Target, an alpha/beta hydrolase family protein from Tenacibaculum (possibly one domain of it): MKNNEKRKLIILSDLWGNKEIDWIYGYVSELRNKFEIVFYDVRELASIDTSKEEEESIHKEFLSGGIERAIERLKLEELTKDSILLGFSIGGTIGWKYAIETGLVAKLICISSTRLRYEKVKPSCEIDLYFGNKDTYAPDEKWFEELAINKITLEGGHTIYKKESFSKFISFQLLQ

Starting binder, a 112-residue nanobody: EVQLVESGGGLVQAGGSLRLSCVASGISLSRHRLAWYRQPPGNERDWVATIRLRTTEYADSVKGRFTVSRDNAKNTLYLQMNSLEPEDTATYYCWDENALIWGQGTLVTVSS

The site covered an exposed strand of the target (Ile37 to Tyr40), a neighboring helix carrying Ile24, Tyr25, Val28 and Arg32, and nearby polar residues such as Glu44. The nanobody's CDR3 lay against the strand and helix, while arginines from CDR1 and CDR2 paired with target Glu44. Numbering is sequential along each chain and follows no antibody scheme.

All structures here were predicted, and every effect on binding was computed from them rather than measured. Each round was built on the reference, the best design up to that point, and compared with it.

Round 1 made R52Y in CDR2 and N98R in CDR3. Arg52 had formed a salt bridge with target Glu44, and Asn98 had hydrogen bonded to the backbone of target Phe39. Computed binding went up, making this the reference. Tyr52 hydrogen bonded to target Arg73, while Arg98 kept the backbone bonds and packed against target Val38 and Tyr40. The long arginine probably covered more of the strand, though either mutation could have driven the gain.

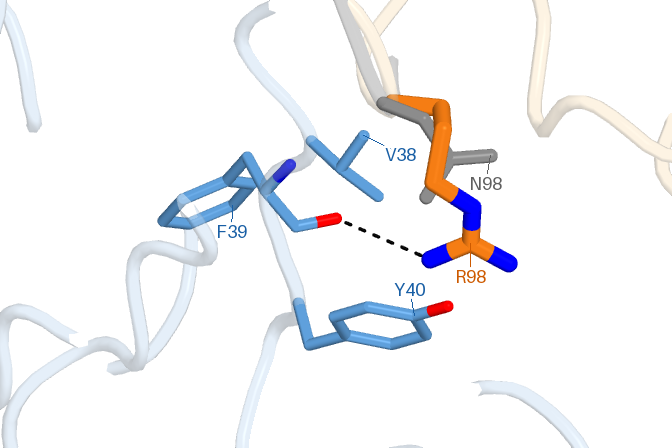
N98R beside target Val38, Phe39 and Tyr40, with the old side chain gray, the new one orange and target residues blue. Dashes in these pictures mark polar contacts in a single prediction; the discussion ignores those that don't recur across predictions.

Round 2 tried R31K in CDR1 and L100F in CDR3. Arg31 had paired with target Glu77, and Leu100 had nestled among target Ile24, Tyr25, Val28 and Phe39. Computed binding went down, so both were dropped. Phe100 additionally reached target Ile21, but Lys31 found no steady partner, and binder Trp95 lost its hydrogen bond to target Tyr25. The lost charge pair or the bulkier ring may have been responsible.

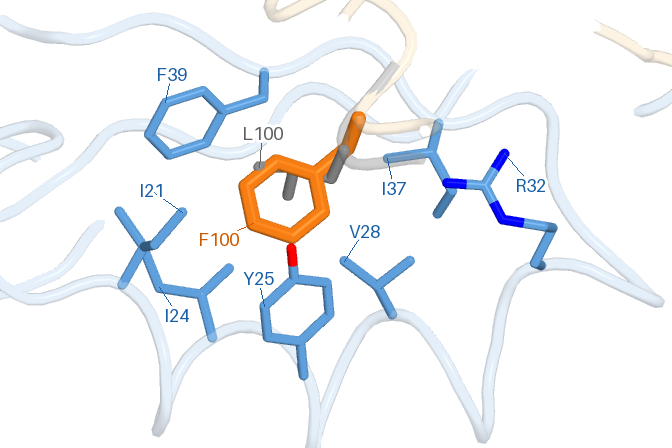
L100F among target Ile21, Ile24, Tyr25, Val28 and Phe39.

Round 3 combined R98V and I101T, replacing the strand-binding arginine and an isoleucine that rested on target Arg32. Computed binding went down sharply, and the reference stayed. The complex could not be modelled with confidence, leaving no contacts to explain the drop.

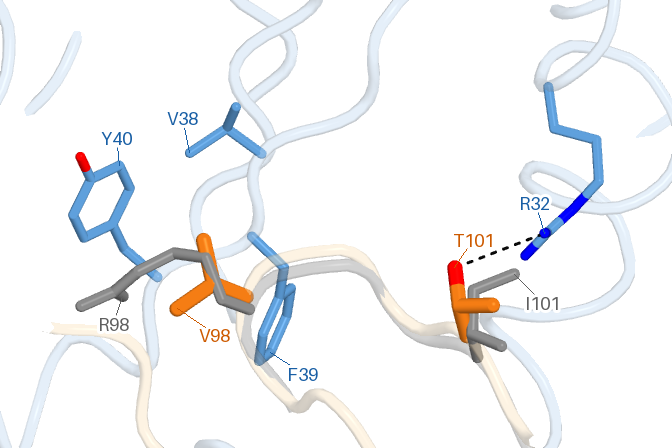
R98V and I101T with target Arg32, Val38, Phe39 and Tyr40.

Round 4 brought L29S, E97G and A99L. Leu29 had no steady contact, and Ala99 had bonded to target Arg32 through its backbone. Glu97 had touched target Asn18 and Phe39 while sitting near the like charge of Asp41. Up went computed binding, and this became the reference. Ser29 remained free, Gly97 only grazed Phe39, and Leu99 kept the backbone bond. Binder Arg98 gained a salt bridge with target Glu77. That pairing and relief of the acid-acid repulsion are plausible reasons, though no mutation was isolated.

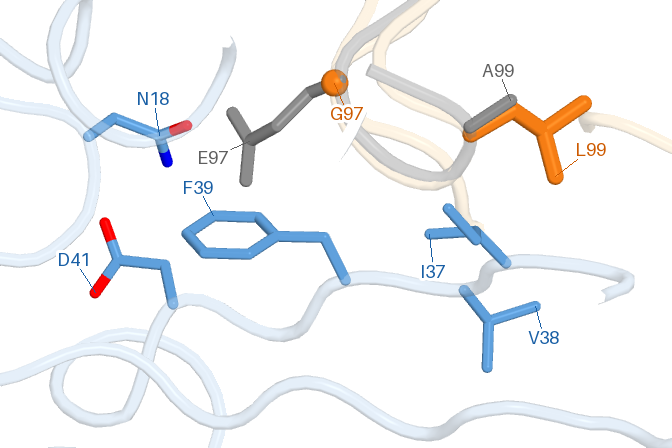
E97G and A99L near target Asn18, Val38, Phe39 and Asp41.

In round 5 came R33M and L99R. Arg33, in CDR1, had formed a salt bridge with target Glu44, and Leu99 had held target Arg32 through its backbone. The pair sent computed binding down and was discarded. Met33 still touched Glu44 but could not complement its charge. Arg99 kept the backbone bond, while binder Arg98 lost target Glu77. The missing salt bridges likely mattered.

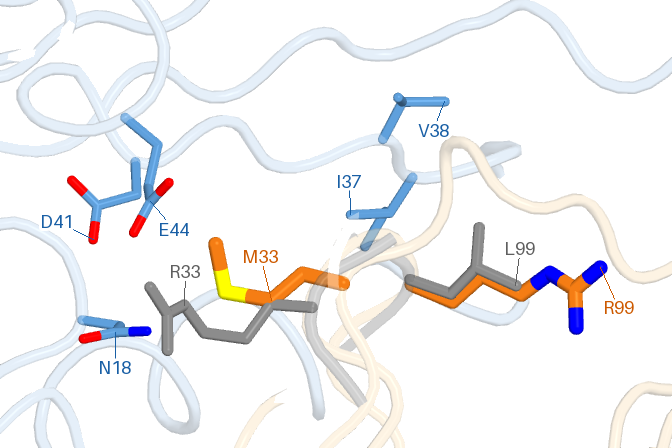
R33M and L99R near target Ile37, Val38, Asp41 and Glu44.

Round 6 restored two starting residues with R98N and L99A. Arg98 had contacted the target's strand and Glu77, and Leu99 its Arg32. Computed binding went down, leaving the reference in place. The backbone bonds survived at both positions, but Asn98 lacked the packing and the salt bridge, suggesting that the arginine side chain added something of its own.

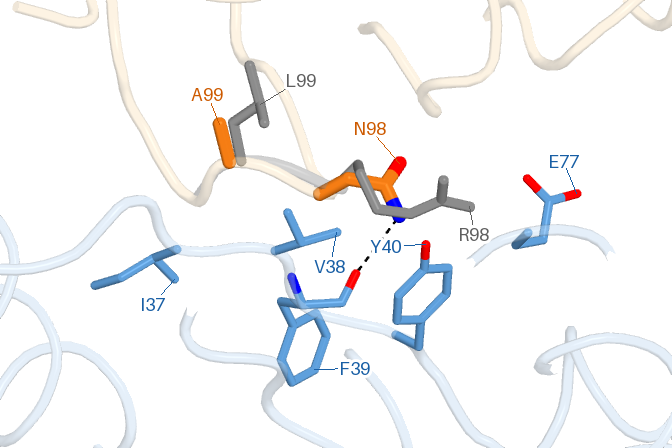
R98N and L99A beside target Val38, Phe39, Tyr40 and Glu77.

Round 7 changed CDR1 with I27R and H32A, where neither old residue had a steady target contact. Computed binding went up, and both mutations joined the reference. The new residues made no steady contact either, so the interface does not explain the gain. An effect on loop shape is one possibility.

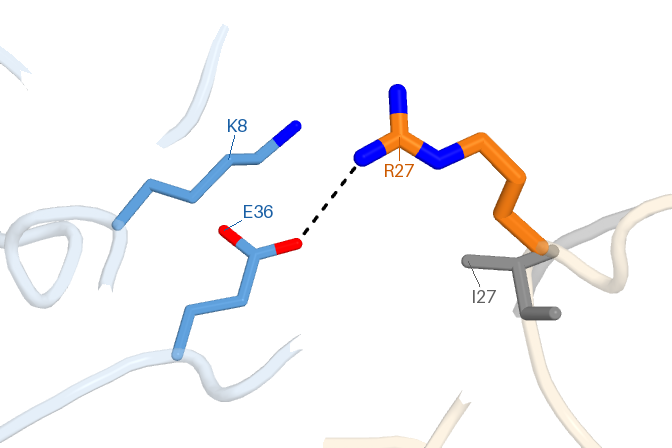
I27R with target Lys8 and Glu36.

Round 8 introduced S29Y, G97L and R98Y. Ser29 had brushed target Glu77, Gly97 had brushed Phe39, and Arg98 had bound the strand and Glu77. A large drop in computed binding ruled the set out. The binder shifted, with Tyr29 free, Leu97 against target Asn18, and Tyr98 still on the strand. Neither position 98 nor binder Arg31 paired with Glu77 any longer, although binder Arg33 now did. The added bulk may have forced a poorer fit.

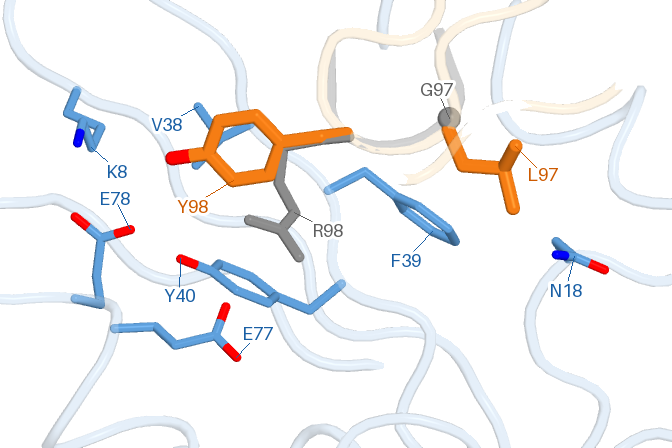
R98Y and G97L near target Asn18, Val38, Phe39, Tyr40 and Glu77.

Round 9 paired Y52T with W95Y. Tyr52 by then lay against target Glu44, and Trp95, in CDR3, hydrogen bonded to target Tyr25. Computed binding went far down, and neither was kept. Tyr95 preserved the hydrogen bond, but Thr52 lost contact, and binder Arg54 came near the like charge of target Arg73. Smaller side chains may have supported this edge less well.

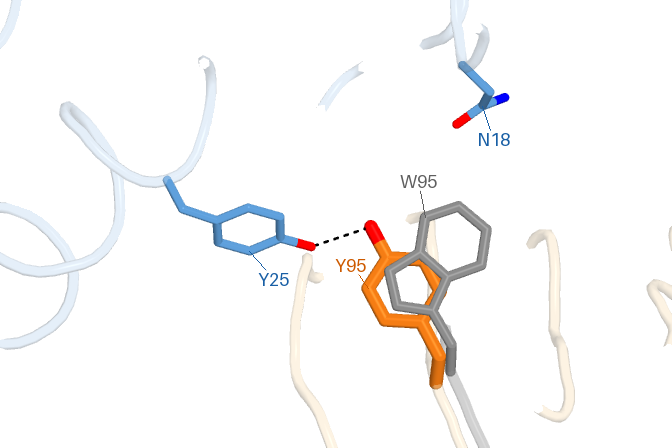
W95Y beside target Asn18 and Tyr25.

Round 10 tested R98I and L99S, at the residues bound to the target's strand and Glu77 and to its Arg32, respectively. The reference held, as computed binding went down steeply. Ser99 retained the backbone bond. Ile98 touched target Val38 and kept the backbone pairing with Phe39, but lost Tyr40 and Glu77, probably for lack of reach and charge.

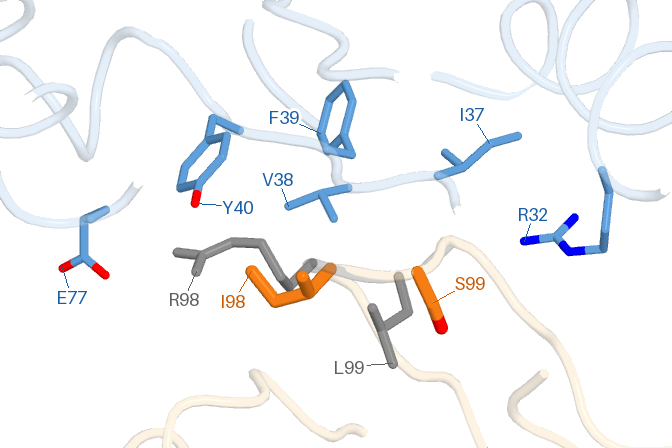
R98I and L99S with target Arg32, Val38, Phe39, Tyr40 and Glu77.

Round 11 made R33W, Y52K and G97L. Arg33 had paired with target Glu44 and hydrogen bonded to Thr50, Tyr52 had leaned on Glu44, and Gly97 had skimmed Phe39. Computed binding went down a long way, and all were discarded. Trp33 merely packed against Glu44, Lys52 took over the salt bridge, and Leu97 met target Asn18. Binder Trp95 and Leu100 both lost target Tyr25. Supplying the charge from another position apparently could not offset these losses.

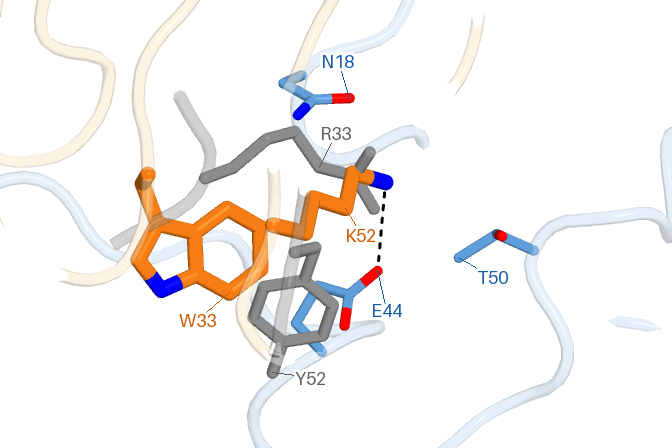
R33W and Y52K near target Asn18, Glu44 and Thr50.

Round 12 used R98K and I101V. Arg98 had engaged the target's strand and Glu77, while Ile101 only lightly touched its Tyr25 and Arg32. These took computed binding down and were not retained. Val101 made the same light contacts, and Lys98 kept the salt bridge and packing but lost a hydrogen bond to the Phe39 backbone. Positive charge alone may not reproduce arginine's fit, though the valine could share the blame.

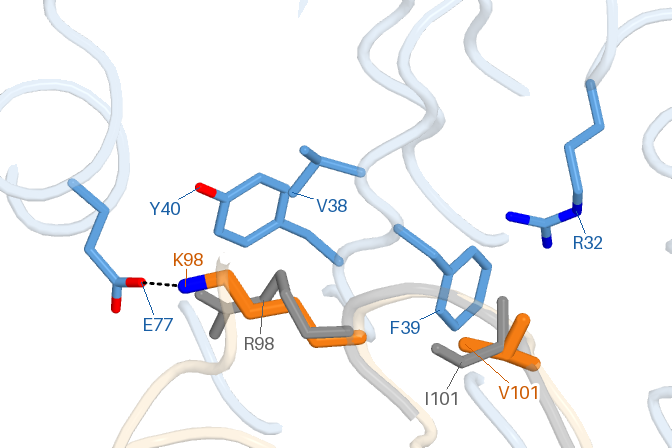
R98K and I101V beside target Arg32, Phe39, Tyr40 and Glu77.

Round 13 tried R31G and L99Y. Arg31 had paired with target Glu77 and packed against Arg73 despite their like charges, and Leu99 had bonded to target Arg32. Computed binding went down, so the reference was unchanged. Tyr99 kept that bond and added packing on target Val38, but Gly31 touched nothing steadily and binder Arg98 also let go of Glu77. Leaving that acid unpaired probably outweighed the extra packing.

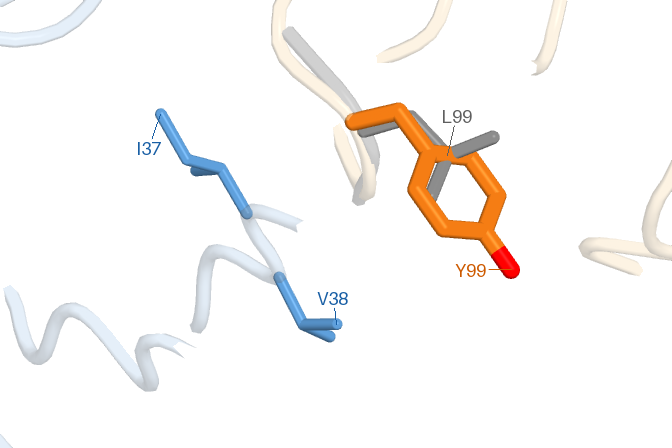
L99Y next to target Ile37 and Val38.

Round 14 combined Y52N and I101G, removing a ring that lay on target Glu44 and a side chain that grazed target Tyr25 and Arg32. Computed binding went down heavily, and the variant was set aside. No reliable pose emerged, so the cause is uncertain.

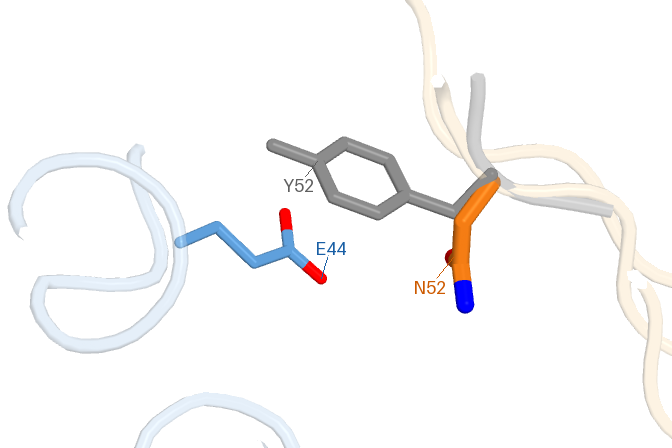
Y52N near target Glu44, with the variant laid onto the earlier design's pose.

Round 15 substituted R98L and L99F where the binder had gripped the target's strand, Glu77 and Arg32. The result was a steep move down in computed binding, and both were rejected. The binder shifted, leaving Leu98 just brushing target Ile37 and Phe99 just brushing Tyr25 and Arg32. The backbone bonds to Phe39 and Arg32 were gone, suggesting that hydrophobic bulk could not hold the loop in register.

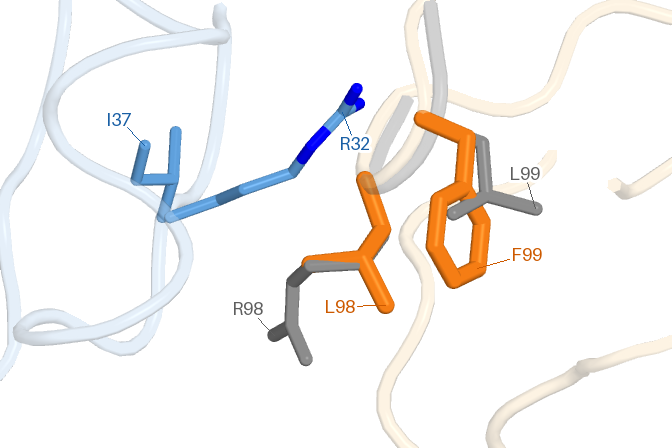
R98L and L99F near target Arg32 and Ile37, with the old binder laid onto the new pose.

Round 16 made S29T and I101Q. Ser29 had only glanced off target Glu77, and Ile101 off target Tyr25 and Arg32. Computed binding went far down, and the reference stood. Thr29 had no steady contact and Gln101 remained peripheral, but binder Arg98 lost Glu77 and binder Arg31 stopped packing on target Arg73. The effect may have been indirect, since the mutated residues' own contacts explain little.

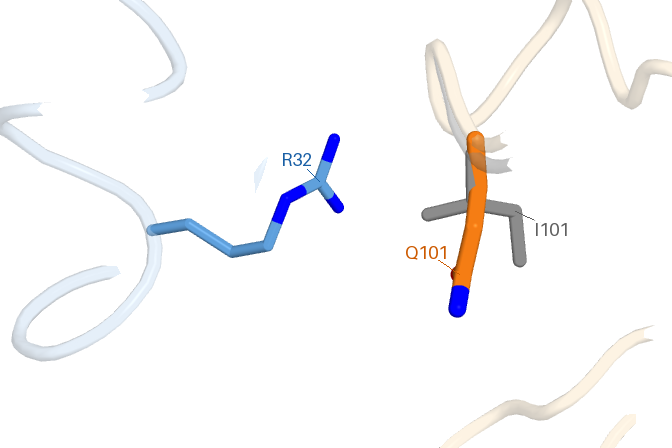
I101Q beside target Arg32.

Round 17 brought S29L, Y52T and L100N. Ser29 had been at the edge of target Glu77, Tyr52 against Glu44, and Leu100 in the hydrophobic patch between helix and strand. With these, computed binding went down sharply, and none was adopted. The model gave no trustworthy pose. A polar asparagine would be expected to suit that patch poorly, but its effect was not isolated.

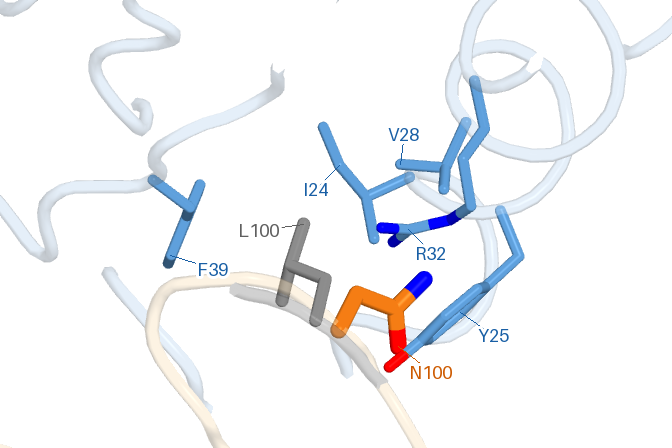
L100N among target Ile24, Tyr25, Val28 and Phe39, with the variant laid onto the earlier design's pose.

Round 18 tested G97N and R98H. Gly97 had lightly touched target Phe39, and Arg98 had bonded to its backbone while reaching Tyr40 and Glu77. Computed binding went down by a wide margin, so these were dropped too. In a shifted pose, Asn97 packed on Phe39 and His98 on target Val38. The backbone pairing, the salt bridge from position 98 and binder Trp95's bond to target Tyr25 had all vanished, which likely explains the fall.

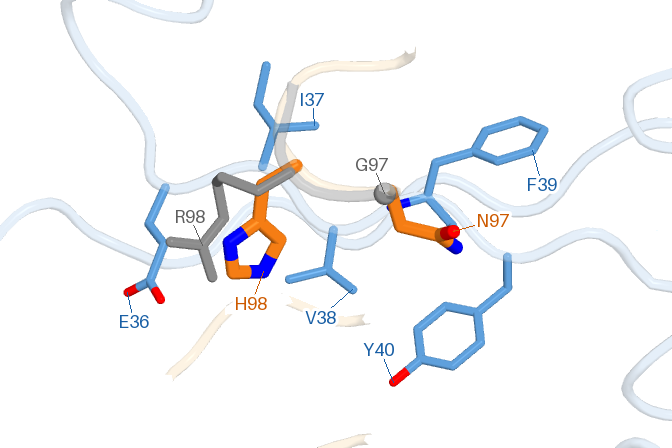
R98H and G97N along target Glu36 to Tyr40, with the old binder laid onto the new pose.

The best design overall was the reference from round 7, carrying I27R, L29S, H32A, R52Y, E97G, N98R and A99L. Its computed binding was far above the start's, and its interface was confidently predicted.

Its sequence: EVQLVESGGGLVQAGGSLRLSCVASGRSSSRARLAWYRQPPGNERDWVATIYLRTTEYADSVKGRFTVSRDNAKNTLYLQMNSLEPEDTATYYCWDGRLLIWGQGTLVTVSS

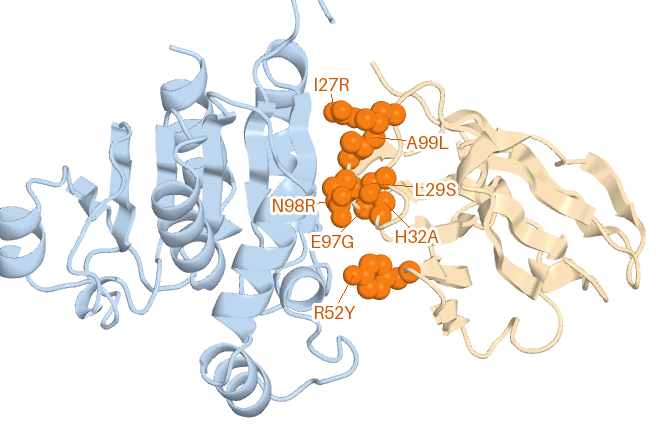
The final complex, with the target pale blue, the binder pale orange and side chains that differ from the start as orange spheres.

For this target, the predictions favor a CDR3 that makes backbone hydrogen bonds to target Phe39 from position 98, and to target Arg32 from positions 99 and 100. They favor arginine at 98 to cover the strand and reach Glu77, leucine at 100 for the hydrophobic patch, and tryptophan at 95 beside target Tyr25. Around that core, the preferred binder had Arg31 pairing with target Glu77, Arg33 and Tyr52 on Glu44, and a framework salt bridge from Glu1 to target Lys6.

Glycine at 97, leucine at 99 and isoleucine at 101 are worth keeping, even though their side chains did little directly. The predictions argue against an acid near target Asp41, added bulk at 97, and replacing the arginines at 31, 33 or 98, even with lysine where that was tried. Because mutations always came in groups, these preferences are inferences about each position.